# Stepwise replacements in a nanobody against a Solirubrobacterales monooxygenase

Target, an antibiotic biosynthesis monooxygenase from Solirubrobacterales (possibly one domain of it): MSVRTAVTMTLDKDDLDEVVGIFTTFIKDVQEKDYGVLTYHYFVDDGDRPVIHVFEEYESSKAHLDHFANIDMQAVARLMELVTLSEPHYYGEPSVDEQELLKGFGNVHYHRPLISIEEPATR

Starting nanobody: EVQLVESGGGLVQTGGSLRLSCTASGSITIFSLMGWYRQVPGTQYELVAGIFSSGNTGYEDSVKGRFTISRDNAKNTLYLQMNSLKPEDTGMYYCAGVRFSGGRSSWGQGTQVTVSS

Predicted starting complex, target first:
Amino acid sequence: MSVRTAVTMTLDKDDLDEVVGIFTTFIKDVQEKDYGVLTYHYFVDDGDRPVIHVFEEYESSKAHLDHFANIDMQAVARLMELVTLSEPHYYGEPSVDEQELLKGFGNVHYHRPLISIEEPATR
Amino acid sequence: EVQLVESGGGLVQTGGSLRLSCTASGSITIFSLMGWYRQVPGTQYELVAGIFSSGNTGYEDSVKGRFTISRDNAKNTLYLQMNSLKPEDTGMYYCAGVRFSGGRSSWGQGTQVTVSS
């Protein structure tokens, strides 16, 4: 069962180029070796204080945990010096291991599946 | 504010071992990621080994198989076991804790590791 997460980041506008450089390395690593990652999207609001919206989708709870096992921890540590994270949102059925991992993110908002399409429409 | 204090550094010959300790003034469970960073003179800080609050660990390629990070939440202590030390492991080693949900990162004062030929 797929898993989705959402979080926002706030940062000083002067740090935006460095932060995008870090995201670029994450995207490259995901595309090369994180095969269970279904989507990995960054969006930015404009303004003097940028807000970045991060949406991630994983094919399973294991794929979500594997991403954290593969991520460049040095890049993560630098990113956390530059941004402030919102409280994350988790969409799916969390495993015990995922709940343990996410404790480090503070108060996580968990949302269980309600209803979905099974497949996208075919043109 | 949680303070971190490193110990266990020193002078050791190539092939030797050291165990670094990092004792916190409060609970280390507030940190999403704890790690050991090193600074070789003339370089930037690099994360040598990290441990997530879940227990998942990560290592810089040059230390994989030689270094082991661990944490003891009951003792509020982070450890780095360093085996098969090489001269290129020489540097100042810092313990750090990072909070993802806001708050400031905490850093120790560092402990020197010197590996002689």

Residues are numbered sequentially along each chain, not by an antibody scheme. All structures were predicted, and every effect on binding was a computational judgment of the modelled interface, not a measurement.

The site was a largely hydrophobic surface. It included a helical stretch of the target carrying Phe68, Met73, Val76 and Met80, a loop with Leu85, and a helix running from Leu101 to Phe105.

At the start, the binder's CDR3 residue Phe100 lay against target Val76, Met80, Leu85 and Phe105. In CDR2, Phe52 covered target Phe68, Ile71 and Met73, while in CDR1, Ser32 hydrogen-bonded to the backbone of target Gly104. Framework residues Tyr37 and Leu47 also contributed. Each round was compared with the baseline, the best design up to that point.

## Round 1: Gly50→Tyr + Ser54→Arg + Phe100→Val

After these replacements, the binder was predicted to bind more loosely. In CDR2, Gly50 had grazed target Met73 and Ser54 had rested against target Leu101. Both gained bulk, while valine offered much less surface to the hydrophobic patch around binder Phe100. The variant could not be placed reliably, so its new contacts were unknown, and the starting design remained the baseline.

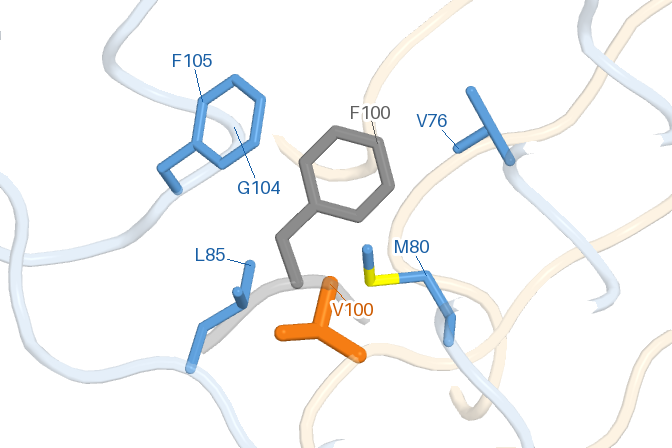
Binder Phe100→Val near target Val76, Met80, Leu85 and Phe105, with the old side chain gray, the new one orange and target residues blue. The close-ups each come from a single predicted structure, whose polar contacts are dashed; the text follows the consensus of the predictions, so the two can differ.

## Round 2: Ser54→Phe + Gly58→Met

In the model, this pair rendered the binder less sticky toward the target. Two small CDR2 residues, beside target Leu101 and Met73 respectively, became large and hydrophobic. That chemistry matched the neighbors, but no dependable pose emerged, perhaps for lack of room. The pair was dropped.

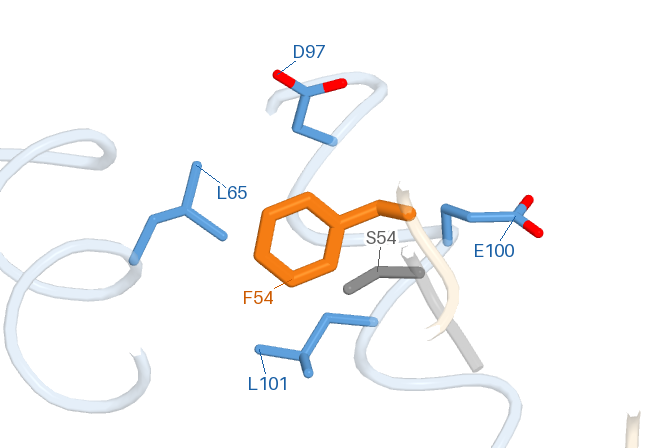
Binder Ser54→Phe near target Leu65, Asp97, Glu100 and Leu101.

## Round 3: Phe52→Leu + Asn56→Phe + Gly102→Ala

Predicted engagement of the target by this variant intensified. Binder Leu52 kept target Phe68 and Met73 but gave up Ile71. Where Asn56 had only skimmed target Leu65 and Met73, Phe56 settled against Leu65, Phe68 and Ala69. CDR3 position 102 had no persistent contact before or after, and binder Ser101 loosened from target Phe105.

The added hydrophobic cover at position 56 was a plausible source of the gain, though no replacement was tested alone. All three entered the new baseline.

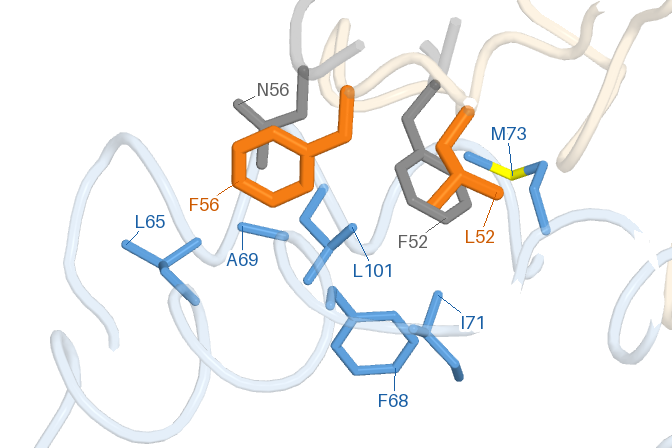
Binder Phe52→Leu + Asn56→Phe near target Leu65, Phe68, Ala69, Ile71 and Met73.

## Round 4: Thr29→Leu + Leu33→Phe + Gly58→Asn

With these three, modelled binding dropped sharply. In the baseline's CDR1, Thr29 brushed target Lys103 and Gly104, and Leu33 sat against target Ala77. A rigid ring at position 33 may have crowded that helix face, as may any side chain at position 58 beside target Met73. With no trustworthy pose to distinguish these explanations, the baseline stood.

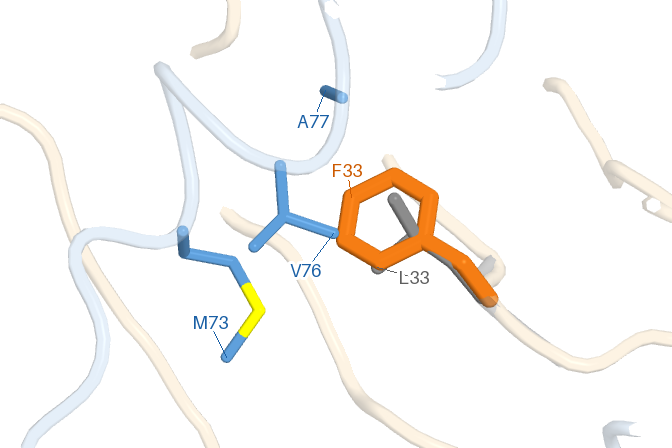
Binder Leu33→Phe, laid onto the baseline pose, near target Met73, Val76 and Ala77.

## Round 5: Leu52→Tyr + Gly58→Glu + Phe100→Val

After this set, the binder was expected to bind far more loosely. Tyrosine and glutamate brought a hydroxyl and a charge toward nonpolar target Met73. Valine again replaced Phe100, which in this baseline both covered its hydrophobic patch and shared a backbone hydrogen bond with target Leu85. The complex was not modelled convincingly, and the set was discarded.

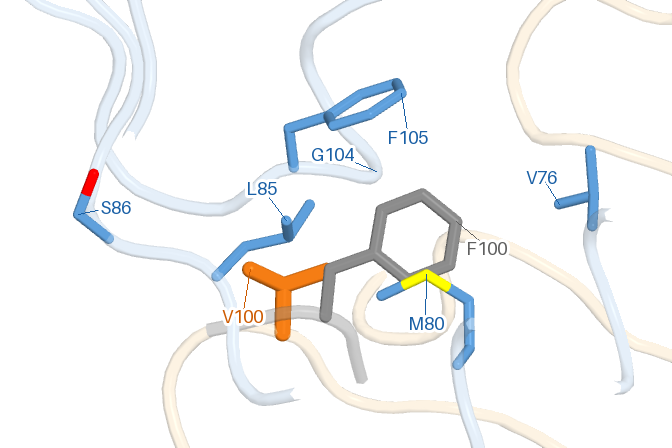
Binder Phe100→Val, laid onto the baseline pose, near target Val76, Met80, Leu85 and Phe105.

## Round 6: Leu52→Asn + Ser54→Tyr + Phe100→Leu

These replacements left the binder much less sticky in the prediction. Asparagine put a polar amide where binder Leu52 had met target Phe68 and Met73, and tyrosine added bulk beside target Leu101. Leucine kept position 100 hydrophobic but lacked the broad ring. The binder's placement became uncertain, and nothing was retained.

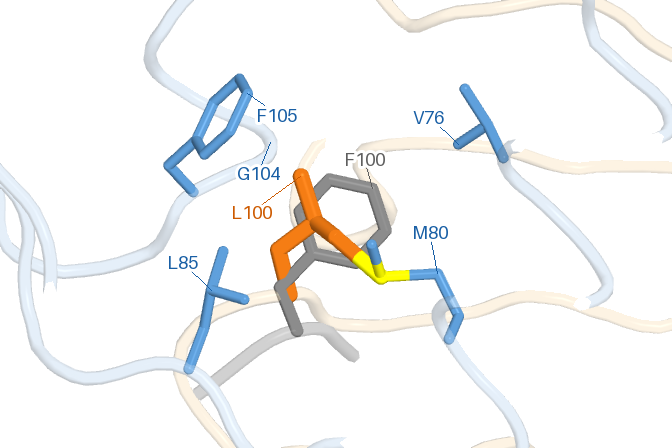
Binder Phe100→Leu near target Val76, Met80, Leu85 and Phe105.

## Round 7: Leu52→Arg + Ser53→Ile + Thr57→Leu

Computed engagement of the target waned steeply. Within CDR2, Ser53 had hydrogen-bonded to the backbone of target Leu101, and Thr57 had lightly touched target Met73. Both became larger and nonpolar, while arginine introduced a charge at a hydrophobic contact, probably a costly mismatch. No reliable pose resulted, and the baseline was kept.

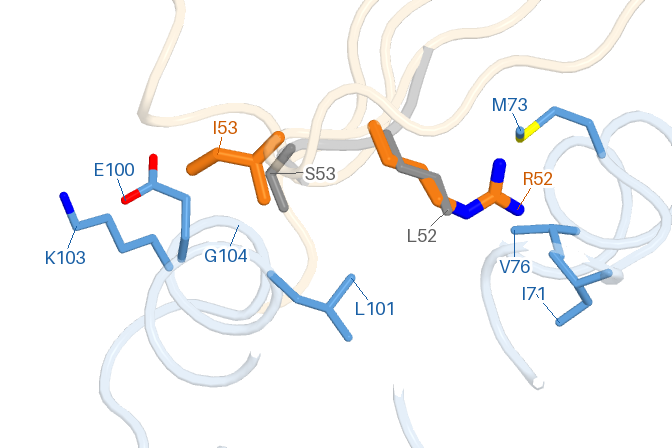
Binder Leu52→Arg + Ser53→Ile, laid onto the baseline pose, near target Ile71, Met73, Val76 and Leu101.

## Round 8: Thr29→Arg + Leu52→Thr + Phe56→Leu

Binding fell markedly, according to the model. Both CDR2 residues resting on target Phe68 shrank, which may have left it poorly covered. Binder Arg29 also placed a positive charge near target Lys103. The pose was too uncertain to check either idea, and the variant was set aside.

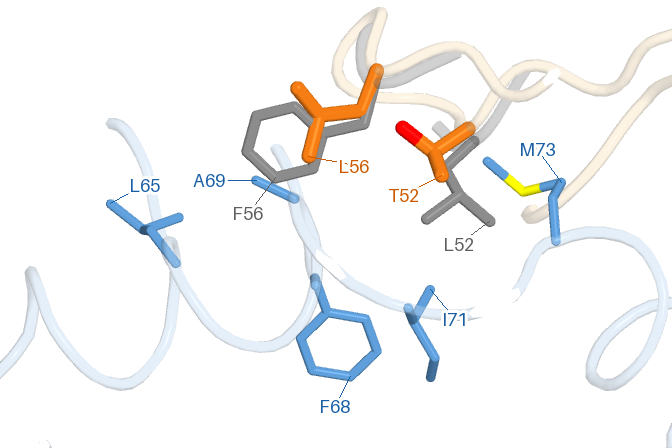
Binder Phe56→Leu + Leu52→Thr, laid onto the baseline pose, near target Leu65, Phe68, Ala69 and Met73.

## Round 9: Thr57→Tyr + Ser101→Tyr

With this pair, the binder was predicted to hold far more loosely. Binder Ser101 had made only glancing contact with target Thr84, Leu85, Ser86, Phe105 and Gly106, and Thr57 with target Met73. Such light contacts did not necessarily mean room for an aromatic ring. No credible complex was obtained, and neither tyrosine was kept.

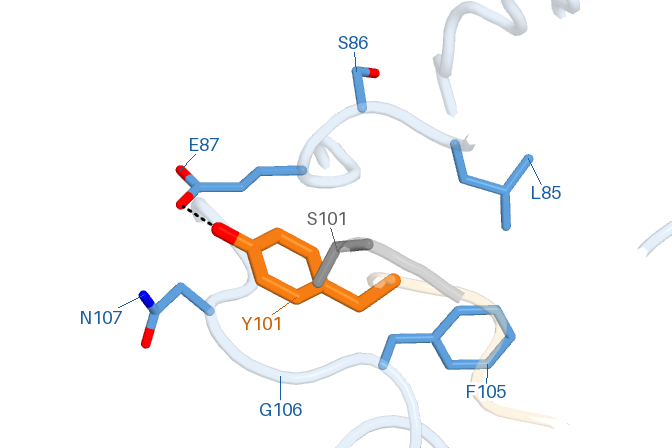
Binder Ser101→Tyr near target Leu85, Ser86, Phe105 and Gly106.

## Round 10: Ser53→Met + Gly58→Asp + Phe100→Tyr

This combination made the modelled binder far less sticky. Methionine replaced the serine bonded to target Leu101, and aspartate set a charge beside target Met73. Tyrosine preserved the ring at binder position 100 but added a hydroxyl that its nonpolar surroundings may not have satisfied. The pose was unresolved, and the baseline stayed.

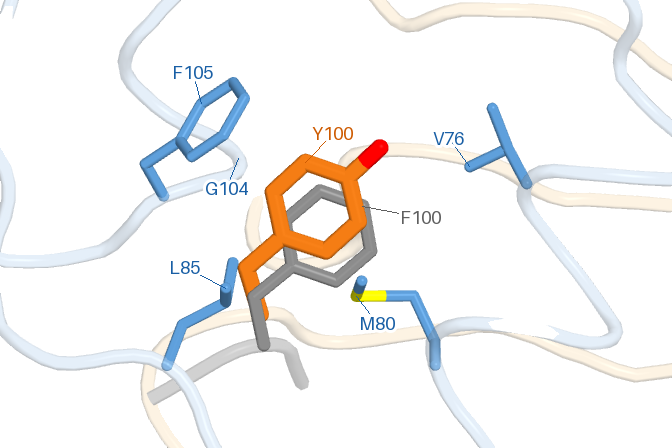
Binder Phe100→Tyr near target Val76, Met80, Leu85 and Phe105.

## Round 11: Ile30→Phe + Phe56→Leu

Predicted engagement by this variant waned. CDR1 residue Ile30 had just reached target Gly104, and a ring there may have fitted poorly. Leucine at position 56 could probably neither match phenylalanine's cover of target Leu65, Phe68 and Ala69 nor compensate with side-chain hydrogen bonds. The variant lacked a dependable pose and was dropped.

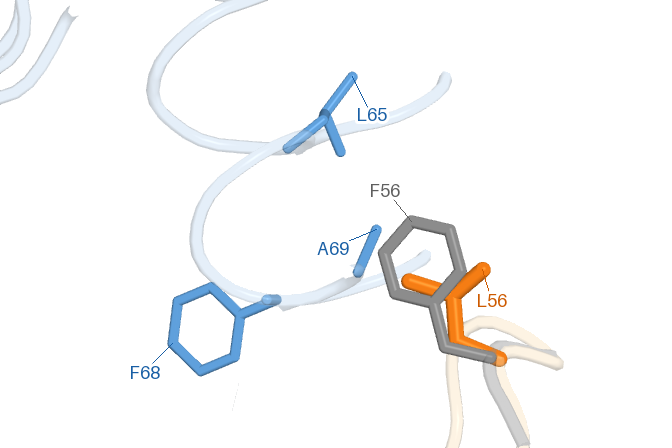
Binder Phe56→Leu, laid onto the baseline pose, near target Leu65, Phe68 and Ala69.

## Round 12: Leu52→Ser + Ser101→Asp + Gly103→Arg

Modelled binding dropped heavily with these three. Serine removed most of the side chain facing target Phe68 and Met73. In CDR3, binder Ser101 and Gly103, which had both grazed target Thr84, became charged beside an uncharged stretch of the target. Either change could have contributed, but no placement was reliable, and the set was discarded.

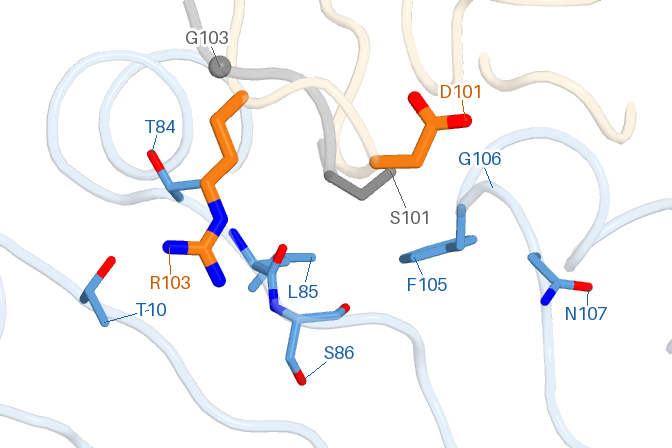
Binder Gly103→Arg + Ser101→Asp, laid onto the baseline pose, near target Thr84, Leu85, Ser86 and Phe105.

## Round 13: Ser32→Thr + Gly50→Phe + Leu52→Ile

After these replacements, the binder was expected to bind much more weakly. Threonine and isoleucine were conservative choices, but both branch close to the backbone. That may have disturbed the bond from binder position 32 to target Gly104, or the fit of position 52 against target Phe68 and Met73. The ring replacing Gly50 beside that methionine was another suspect. The pose remained doubtful, and the baseline held.

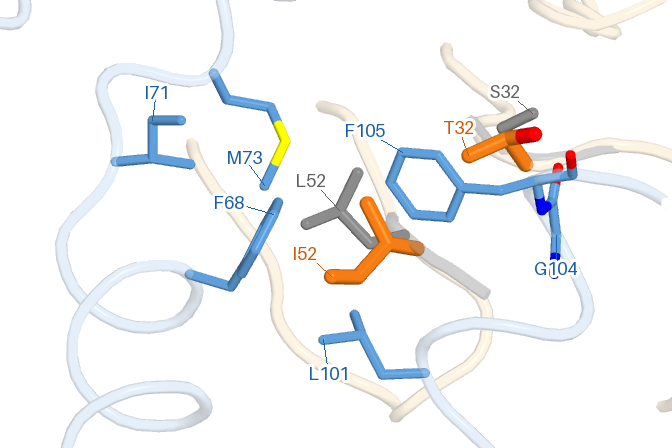
Binder Leu52→Ile + Ser32→Thr, laid onto the baseline pose, near target Phe68, Met73, Gly104 and Phe105.

## Round 14: Phe56→Gly + Gly103→Phe

In the prediction, this pair made the binder less sticky. It adopted a different pose, with binder Phe103 against target Met80 and Leu85. Gly56 merely brushed target Ala69, losing the former contacts with Leu65 and Phe68. The new CDR3 contacts apparently did not make up for that loss and the repositioning, so the pair was not kept.

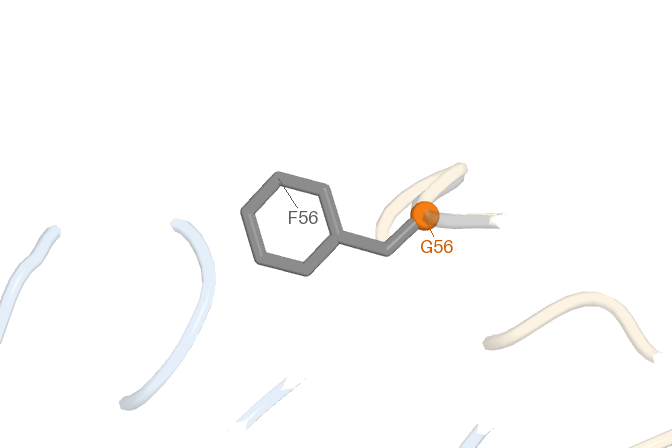
Binder Phe56→Gly, with the old binder laid onto the new pose and no target residue close enough to draw.

## Round 15: Phe56→Asn + Val98→Lys + Ala102→Asp

Computed engagement of the target intensified greatly. The pose shifted, and binder Asn56 hydrogen-bonded to the backbone of target Phe68, Ala69 and Ile71 while still resting on Ala69. CDR3 residue 98 kept only a light touch on target Met80, and Asp102 found no steady partner.

Elsewhere, binder Leu33 gained target Met80, Leu52 gained target Val76, and Ser54 bonded to the backbone of target Phe68. Binder Ser53 and Ser54 lost their hold on target Leu101, and Leu47 lost its contact with target Gln74.

An amide suits exposed backbone near the end of a helix, but the starting design had also carried Asn56 without these bonds. They therefore seemed to depend on the shifted pose, which could not be assigned to one replacement. This variant became the baseline.

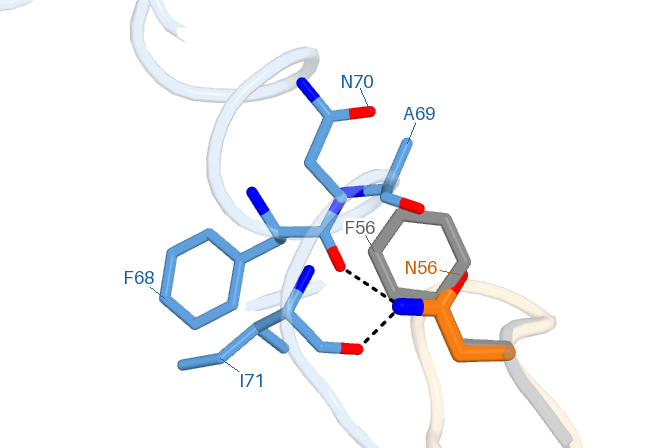
Binder Phe56→Asn, with the old binder laid onto the new pose, near target Phe68, Ala69, Asn70 and Ile71.

## Round 16: Ser53→Pro + Asp102→Ala

With this pair, binding rose, according to the model. Binder Pro53 grazed target Leu101 just as serine had, Ala102 lightly touched target Leu85, and Ser32 gained a backbone-to-backbone hydrogen bond with target Gly104. Proline may have stiffened CDR2 at little cost, since the serine's hydrogen bond was already gone. The contacts did not settle which replacement mattered. Both were kept.

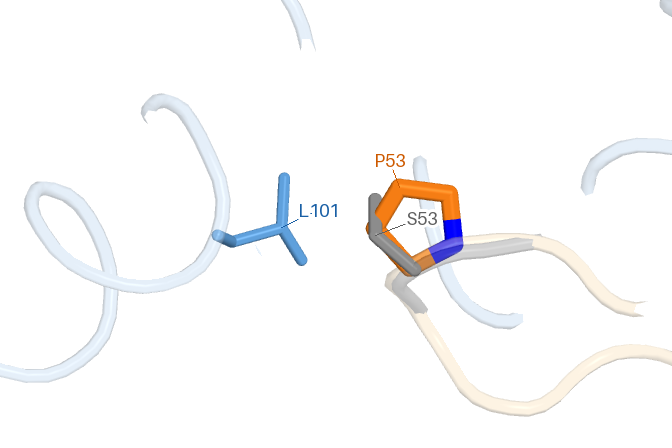
Binder Ser53→Pro near target Leu101.

## The resulting design

The best design came from round 16: EVQLVESGGGLVQTGGSLRLSCTASGSITIFSLMGWYRQVPGTQYELVAGILPSGNTGYEDSVKGRFTISRDNAKNTLYLQMNSLKPEDTGMYYCAGKRFSAGRSSWGQGTQVTVSS

It differed from the start by Phe52→Leu + Ser53→Pro + Val98→Lys + Gly102→Ala, with position 56 back at asparagine. Its interface was modelled with confidence, and its predicted binding was far stronger than the starting design's.

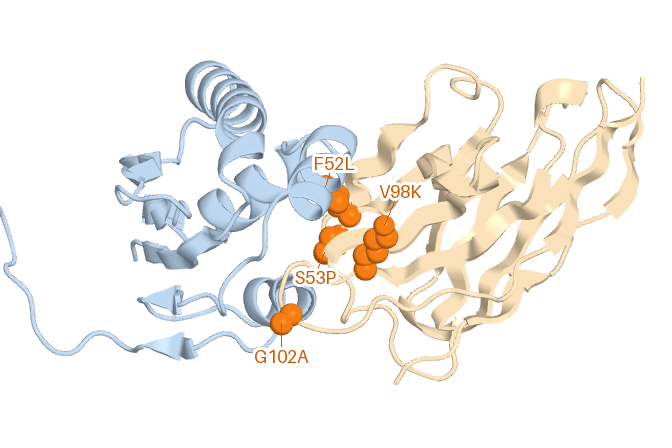
The whole final complex, with the target pale blue, the binder pale orange and side chains that differ from the start as orange spheres.

## What this target wants from a binder

The predictions favored a hydrophobic center. Binder Phe100 lay against target Leu79, Met80, Val83, Leu85 and Phe105, while Leu33, Leu47 and Leu52 gathered around target Met73. Every variant replacing Phe100 fared worse, and at position 52 only leucine and phenylalanine appeared in baseline designs.

At the edges, the models favored small polar residues and backbone hydrogen bonds. Binder Ser54 and Asn56 engaged the target backbone around Phe68 to Ile71, Thr29 and Ser32 held target Gly104, and the backbone of Tyr59 bonded to target Gln74. Position 56 also accepted phenylalanine in the earlier pose. Pro53, Lys98 and Ala102 accompanied the gains with little direct contact.

The predictions disfavored polar or charged residues at binder position 52, leucine or glycine at 56, and larger side chains at Gly50, Ser54, Thr57, Gly58, Ser101 and Gly103. Because replacements always came in combination, these patterns describe the variants as a whole and do not establish any single residue's effect.